The target is an anti-sigma factor antagonist from Bacillota, or possibly one domain of it. Its binding site is a mostly helical surface where nonpolar side chains lie among polar and charged ones.

Target sequence: MTSNFIVENNLVTVTLTGSIYVEDAAGLREQLIGYIDEGYSRFLINVARVDYIDSSGLGVLVAIHKRAVQSNGKVIIKGLTGVVKELFELTRLNKVFELQ

Starting binder, an 88-residue minibinder: GPTFDTGEQVLAYLAKGLAEYDEAYGKVKALIDAGLLTREERDAKLAALFVQLAYIEIVGYNNRKLLSKEDYAEFKATVDPKFDAFLQ

A model of the two together, with the target as the first chain:
């Protein structure tokens, strides 16, 4: 899994590439929490290039969503397709996140 | 993840996982109701419960071909309301 972060106008844009498994989830969580600790609360997470995400990765997204909302922000998920879209629907996360 | 040869093995694994989830949920709920968790601790424990439930759901989905339509439908009817609790 690789990740790219761009910060513009108080928006943290995260582009994720590859597959997200348990070994990737902790690092991703630490990076996102780092931005929350710096005072960012608005996130755009582009998953268009993500081939698979397991329960640990989904849990990271849930955790960040809760933290962003607590800070009056939001998490937008962009590029849901294929298997990742099915996993979001299966776990009802398509109803939790704002989608682009 | 786990591999299965029969639908009975899948159902036993899912049932065990759901029982473990319900127990963990009850413990977290008791801590929350007692006011024993900070906001950050509560959110972390709820996220961990989501991971546990999502894992069980994904195992059931990935092995659904070993299950009858009726057994899978019953599993979904048990699991889906548990996910709805995280929308509150």
């Amino acid at each position: 899994m690789t990740s790219n972060f761009i910060v513009e106008n108080n928006l943290v844009t995260v582009t994720l590439t590859g597959s997200i498994y348990v070994e990737d989830a902790a690092g991703l969580r630490e990076q996102l929490i780092g931005y929350i600790d710096e005072g960012y609360s608005r996130f755009l997470i582009n998953v268009a290039r993500v081939d698979y995400i397991d329960s640990s990765g989904l849990g990271v997204l849930v955790a960040i969503h809760k933290r962003a909302v607590q800070s009056n922000g939001k998490v937008i998920i962009k590029g849901l397709t294929g298997v990742v879209k099915e996993l979001f629907e299966l776990t009802r996360l398509n109803k939790v996140f704002e989608l682009q | 993840g786990p591999t299965f040869d029969t639908g009975e093995q899948v159902l036993a694994y899912l049932a065990k996982g759901l029982a473990e989830y319900d127990e963990a949920y009850g413990k977290v709920k008791a801590l929350i109701d007692a006011g024993l968790l900070t906001r950050e601790e509560r959110d972390a424990k709820l996220a961990a419960l989501f991971v546990q439930l999502a894992y069980i759901e994904i195992v059931g989905y990935n092995n659904r071909k070993l299950l009858s339509k009726e057994d899978y439908a019953e599993f979904k009817a048990t699991v889906d309301p548990k996910f709805d609790a995280f929308l509150q």

Binder helices 2 and 3 form the starting interface, covering target residues that include S55, L58, G59, V62, L87, L90, R92 and L93. All structures and effects are computed rather than measured, with each effect drawn from a comparison of predicted interfaces. Each mutation is made in the parent, the best design so far.

## Trial 1: E40L

Binder E40, in helix 2, has no persistent contact with the target. Introducing E40L greatly decreases predicted affinity, and the mutation is dropped. The variant cannot be placed on the target with confidence, so contacts offer no explanation.

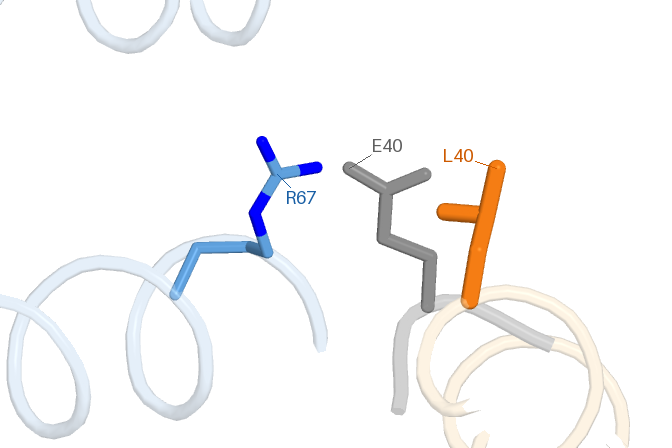
E40L near target R67, with the old side chain gray, the new one orange and the target residue blue. Here and below, any dashes link polar atoms that lie close in one sampled model; the text follows the consensus of the predictions, so the two can differ.

## Trial 2: A47E

Binder A47, in helix 2, only grazes target G59 and A63. A47E brings a large gain in predicted affinity, and the variant becomes the parent. E47 rests against both residues and forms a salt bridge with target R29, while binder D43 loses its hydrogen bond to target Q70. The longer side chain probably helps by reaching a polar partner that alanine cannot.

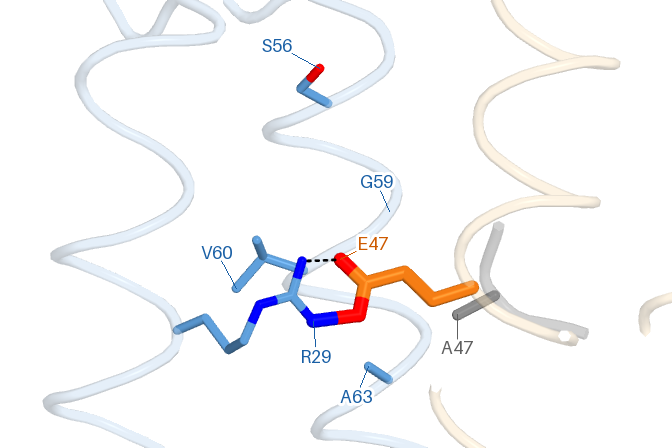
A47E with target R29, S56, G59, V60 and A63.

## Trial 3: Y55A

Binder Y55, in helix 2, makes marginal contact with target S55. Carrying Y55A, the binder is predicted to bind about as well as the parent, which is retained. Alanine brushes the same serine, suggesting that the aromatic ring adds little to the interface.

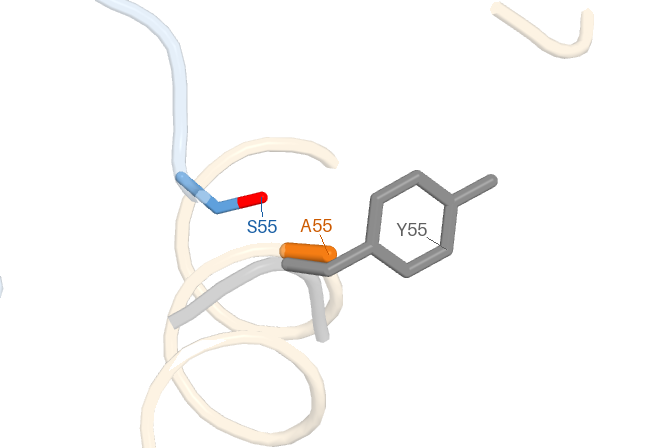
Y55A with target S55.

## Trial 4: E47Q

Binder E47 pairs with target R29 and lies against G59 and A63. The model suggests that E47Q leaves affinity about where it was, and E47 stays. Q47 preserves the packing and hydrogen-bonds to target R29. Length and polarity therefore seem to matter more here than negative charge.

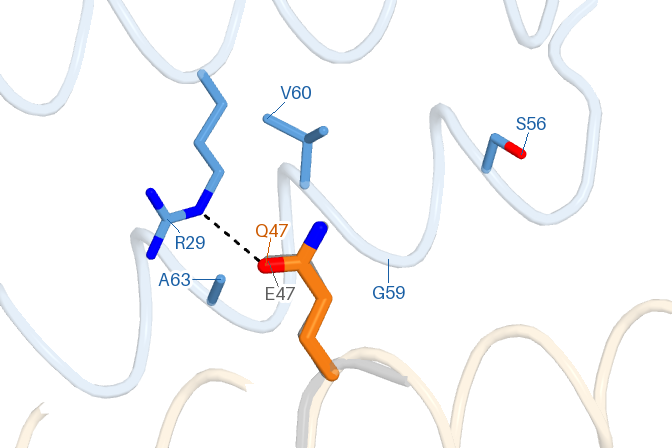
E47Q with target R29, S56, G59, V60 and A63.

## Trial 5: A54Y

Binder A54, in helix 2, sits against target S55. Introducing A54Y sharply decreases predicted affinity, and the parent is kept. Y54 touches target S55, L58 and T91, but binder V51 and I58 lose target S56 and L87, respectively. New contacts join binder R39 to target R67, and binder F86 to target V62 and K66. The bulky ring probably shifts the binder out of the close fit that alanine allows.

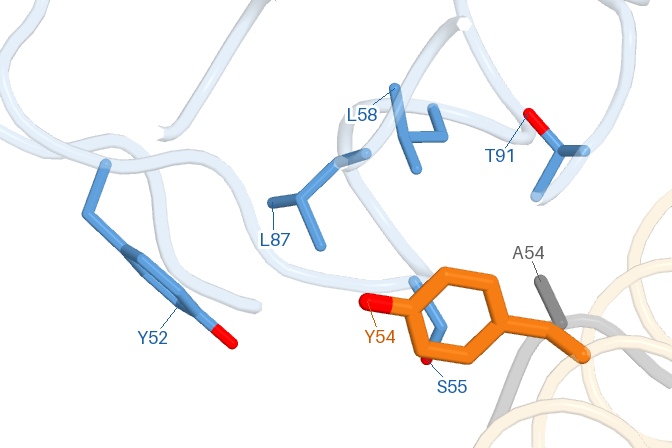
A54Y with target Y52, S55, L58, L87 and T91.

## Trial 6: D80T

Binder D80, in helix 3, lies against target R92 and forms a salt bridge with it. As a result of D80T, predicted affinity is essentially neither gained nor lost, so the parent stands. T80 keeps the packing without the salt bridge, which appears dispensable, perhaps because binder D84 also pairs with this arginine.

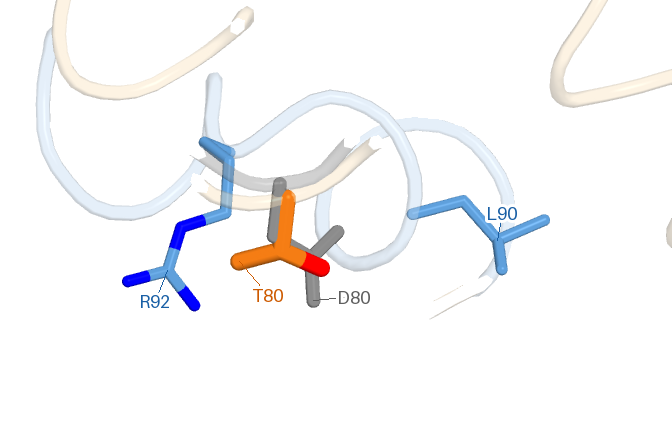
D80T with target L90 and R92.

## Trial 7: E57A

Binder E57, in helix 2, rests on target L90. Carrying E57A, the design is predicted to bind more strongly, and it becomes the parent. A57 maintains the contact. A methyl group likely suits the leucine better than a carboxylate, which is costly to shield from water.

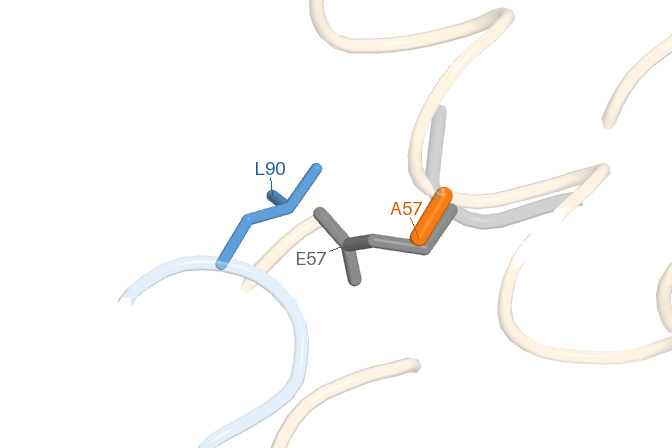
E57A with target L90.

## Trial 8: A15S

Binder A15, in helix 1, makes no lasting target contact. The model suggests that A15S leaves affinity much as before, and it is not carried forward. S15 also stays clear of the target, consistent with a position outside the interface.

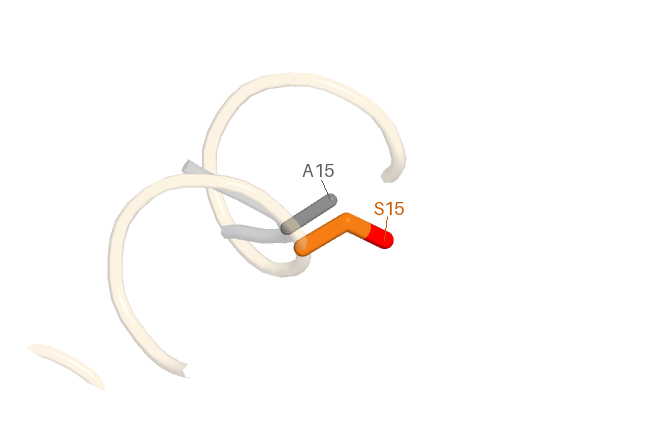
A15S, with no target residue near enough to be drawn.

## Trial 9: K76R

Binder K76, in helix 3, lies against target L90. Introducing K76R leaves predicted affinity roughly unchanged, and lysine is retained. R76 keeps that contact but puts its positive charge near target R92. Binder I58 loses target L87, and binder L87 loses target L93, apparently at little net cost. Either long side chain seems able to cover target L90.

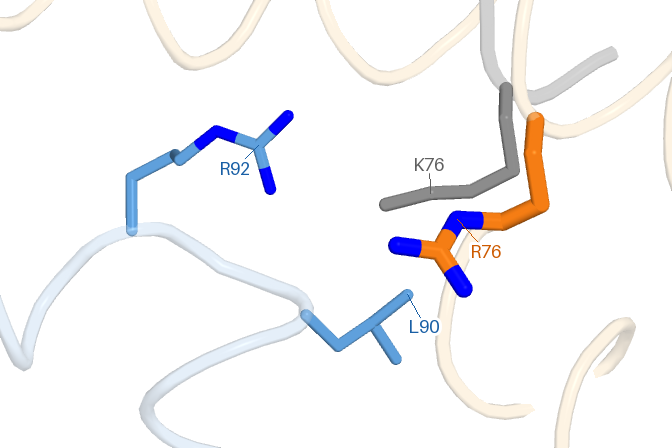
K76R with target L90 and R92.

## Trial 10: F50K

Binder F50, in helix 2, nestles among target L58, G59, V62, T91 and L93. As a result of F50K, much predicted affinity is lost, and the parent is kept. K50 finds no stable partner. Other contacts rearrange: binder E47, V51 and A54 lose target G59, S56 and S55, respectively, while binder E47 gains a hydrogen bond to the backbone of target A63 and binder Y61 meets target L87. This largely nonpolar patch probably favors an aromatic ring and cannot accommodate a buried charge.

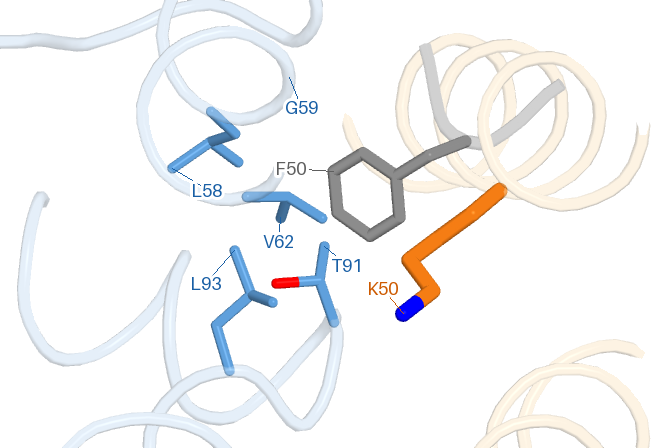
F50K with target L58, G59, V62, T91 and L93.

## Trial 11: E47Q

In the parent that now includes E57A, binder E47 still engages target R29, G59 and A63. Carrying E47Q, the binder is expected to bind much like the parent, and E47 again stays. A hydrogen bond replaces the salt bridge, while binder F50 loses target T91 and binder Y61 loses target E86. As before, a neutral polar partner for target R29 seems sufficient.

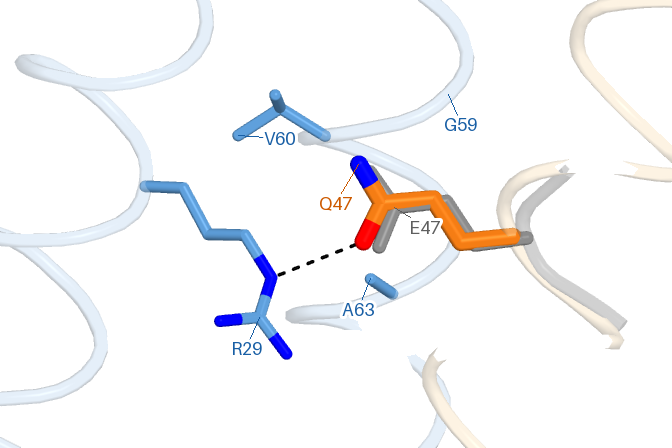
E47Q with target R29, G59, V60 and A63.

## Trial 12: R39Q

Binder R39, in helix 2, sits near the like charge of target R67. The model suggests that R39Q leaves affinity about level, and the parent stands. Q39 lightly touches target Q70, and binder E47 loses its contact with target A63. Any repulsion between the arginines is probably weak, or its relief is offset.

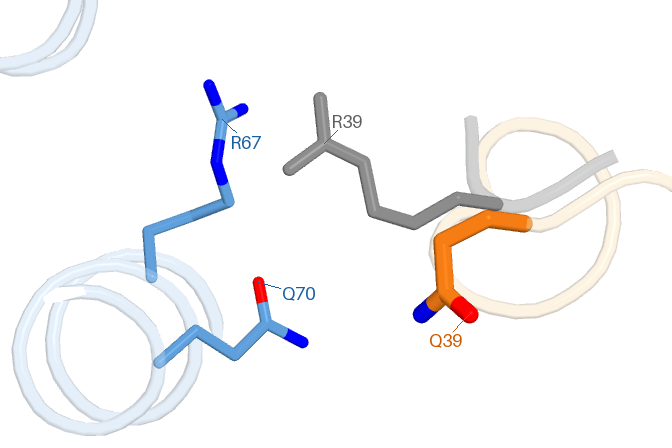
R39Q with target R67 and Q70.

## Trial 13: D80H

Binder D80 meets target R92 through both packing and a salt bridge. Introducing D80H increases predicted affinity, and the variant becomes the parent. H80 retains only the packing. Binder I58 gains target D54, and binder Y61 gains target V83 and L87, while binder E47 loses target G59 and A63, and binder F50 loses target T91. Since threonine also removes the charge without benefit, the gain may reflect the fit of the imidazole ring against arginine, or the accompanying shift in helix 2 contacts.

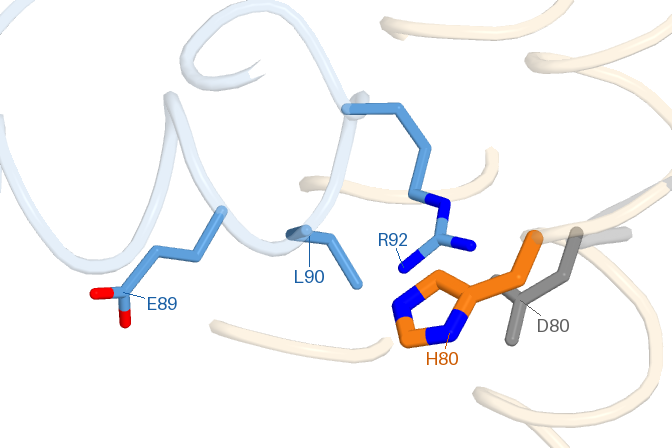
D80H with target E89, L90 and R92.

## Trial 14: V51S

Binder V51, in helix 2, rests against target S55. With V51S, predicted affinity shows no clear gain or loss, and valine stays. S51 hydrogen-bonds to the backbone of target S55. Binder E47 and L87 pick up target G59 and V62, respectively, and binder F83 loses target L90. The polar contact may compensate for the smaller packing surface.

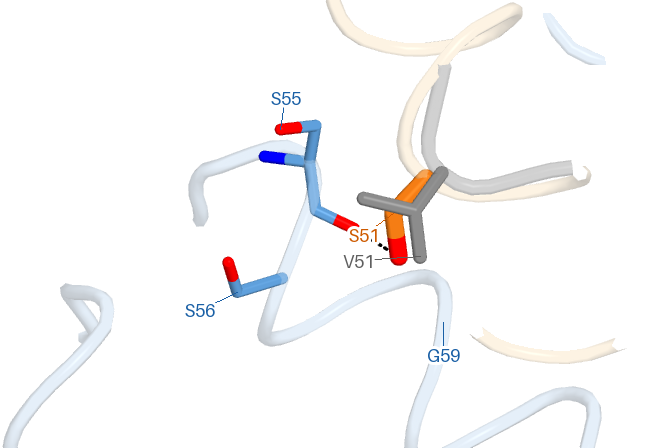
V51S with target S55, S56 and G59.

## Trial 15: V51I

Binder V51, in contact with target S55, is next replaced by isoleucine. Carrying V51I, the binder is predicted to be about as strong as the parent, which is retained. I51 spreads over target S55, S56 and G59. The broader contact brings no evident benefit, suggesting a position tolerant of modest changes in size.

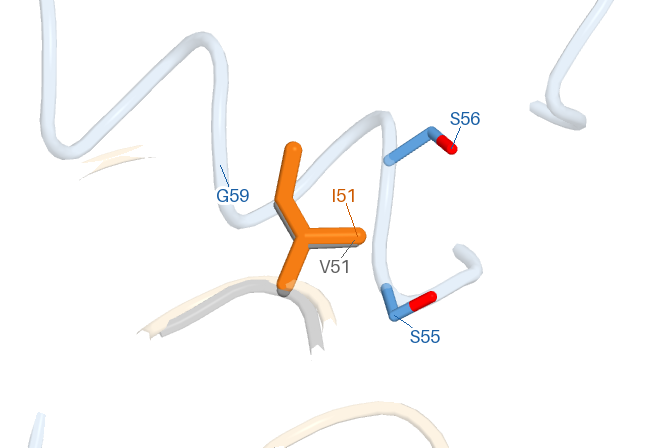
V51I with target S55, S56 and G59.

## Trial 16: G1D

Binder G1, in the N-terminal loop, has no sustained target contact. The model suggests that G1D leaves affinity essentially where it was, and it is not adopted. D1 likewise finds no partner, so its charge probably has little influence on the interface.

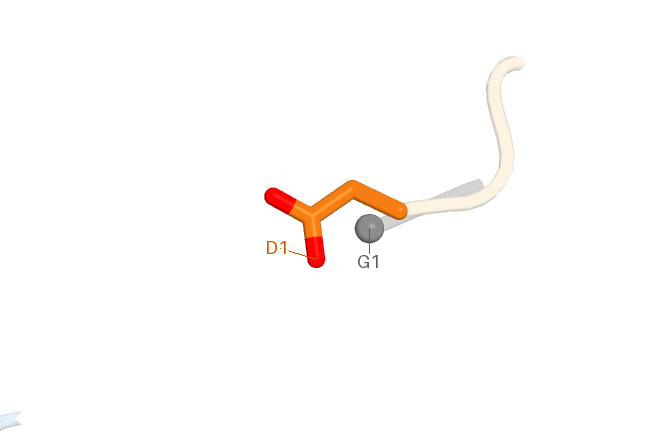
G1D, with no target residue close enough to be shown.

## Trial 17: D43N

Binder D43, in helix 2, forms a salt bridge with target K66. Introducing D43N leaves predicted affinity nearly unchanged, and the parent is kept. N43 only skims the lysine. The salt bridge apparently contributes little, as is common when water competes for both partners.

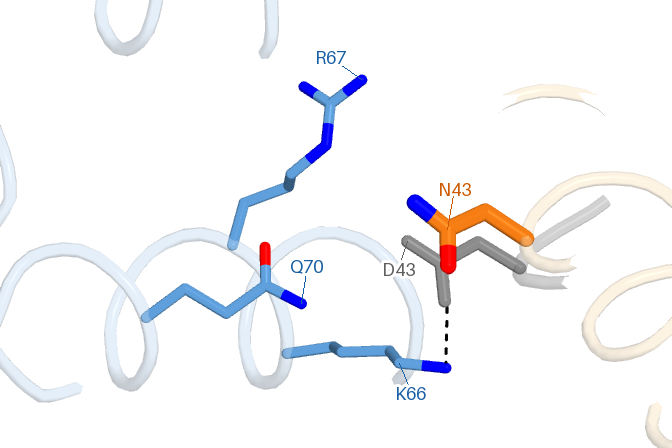
D43N with target K66, R67 and Q70.

## Final design and target preferences

The best design of the series carries A47E/E57A/D80H. Its interface is modelled with confidence, and its predicted affinity is far above that of the starting binder.

Final sequence: GPTFDTGEQVLAYLAKGLAEYDEAYGKVKALIDAGLLTREERDAKLEALFVQLAYIAIVGYNNRKLLSKEDYAEFKATVHPKFDAFLQ

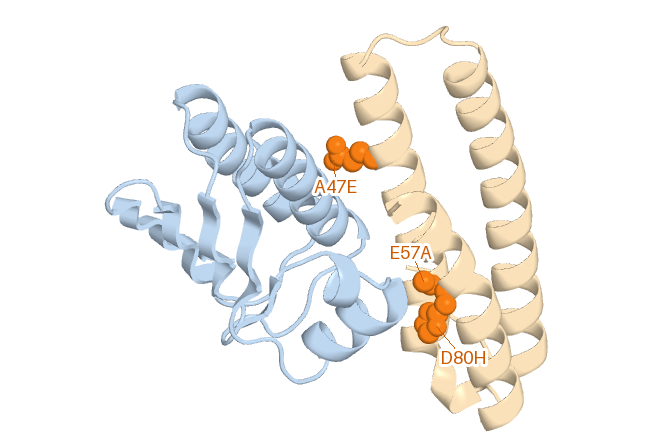
The final complex, with the target pale blue, the binder pale orange and the A47E/E57A/D80H side chains as orange spheres.

The predictions favor a close, largely nonpolar fit along binder helix 2: an aromatic F50 against target L58, G59, V62 and L93, a small residue at 54 against target S55, and alanine over glutamate at 57 beside target L90. They also favor a long polar side chain at binder position 47, either glutamate or glutamine, to reach target R29. On helix 3, histidine at 80 is preferred to aspartate or threonine against target R92. Binder I58, Y61, N62, F83, D84 and L87 extend the modelled interface, although no trial tests them.

The changes to avoid, by prediction, are lysine at binder position 50, a bulky ring at 54 and, for reasons the contacts do not reveal, leucine at 40. The substitutions tried at binder positions 1, 15, 39, 43, 51, 55 and 76 make little computed difference. Overall, the predictions reward side chains of suitable size and polarity more than salt bridges or added contacts as such.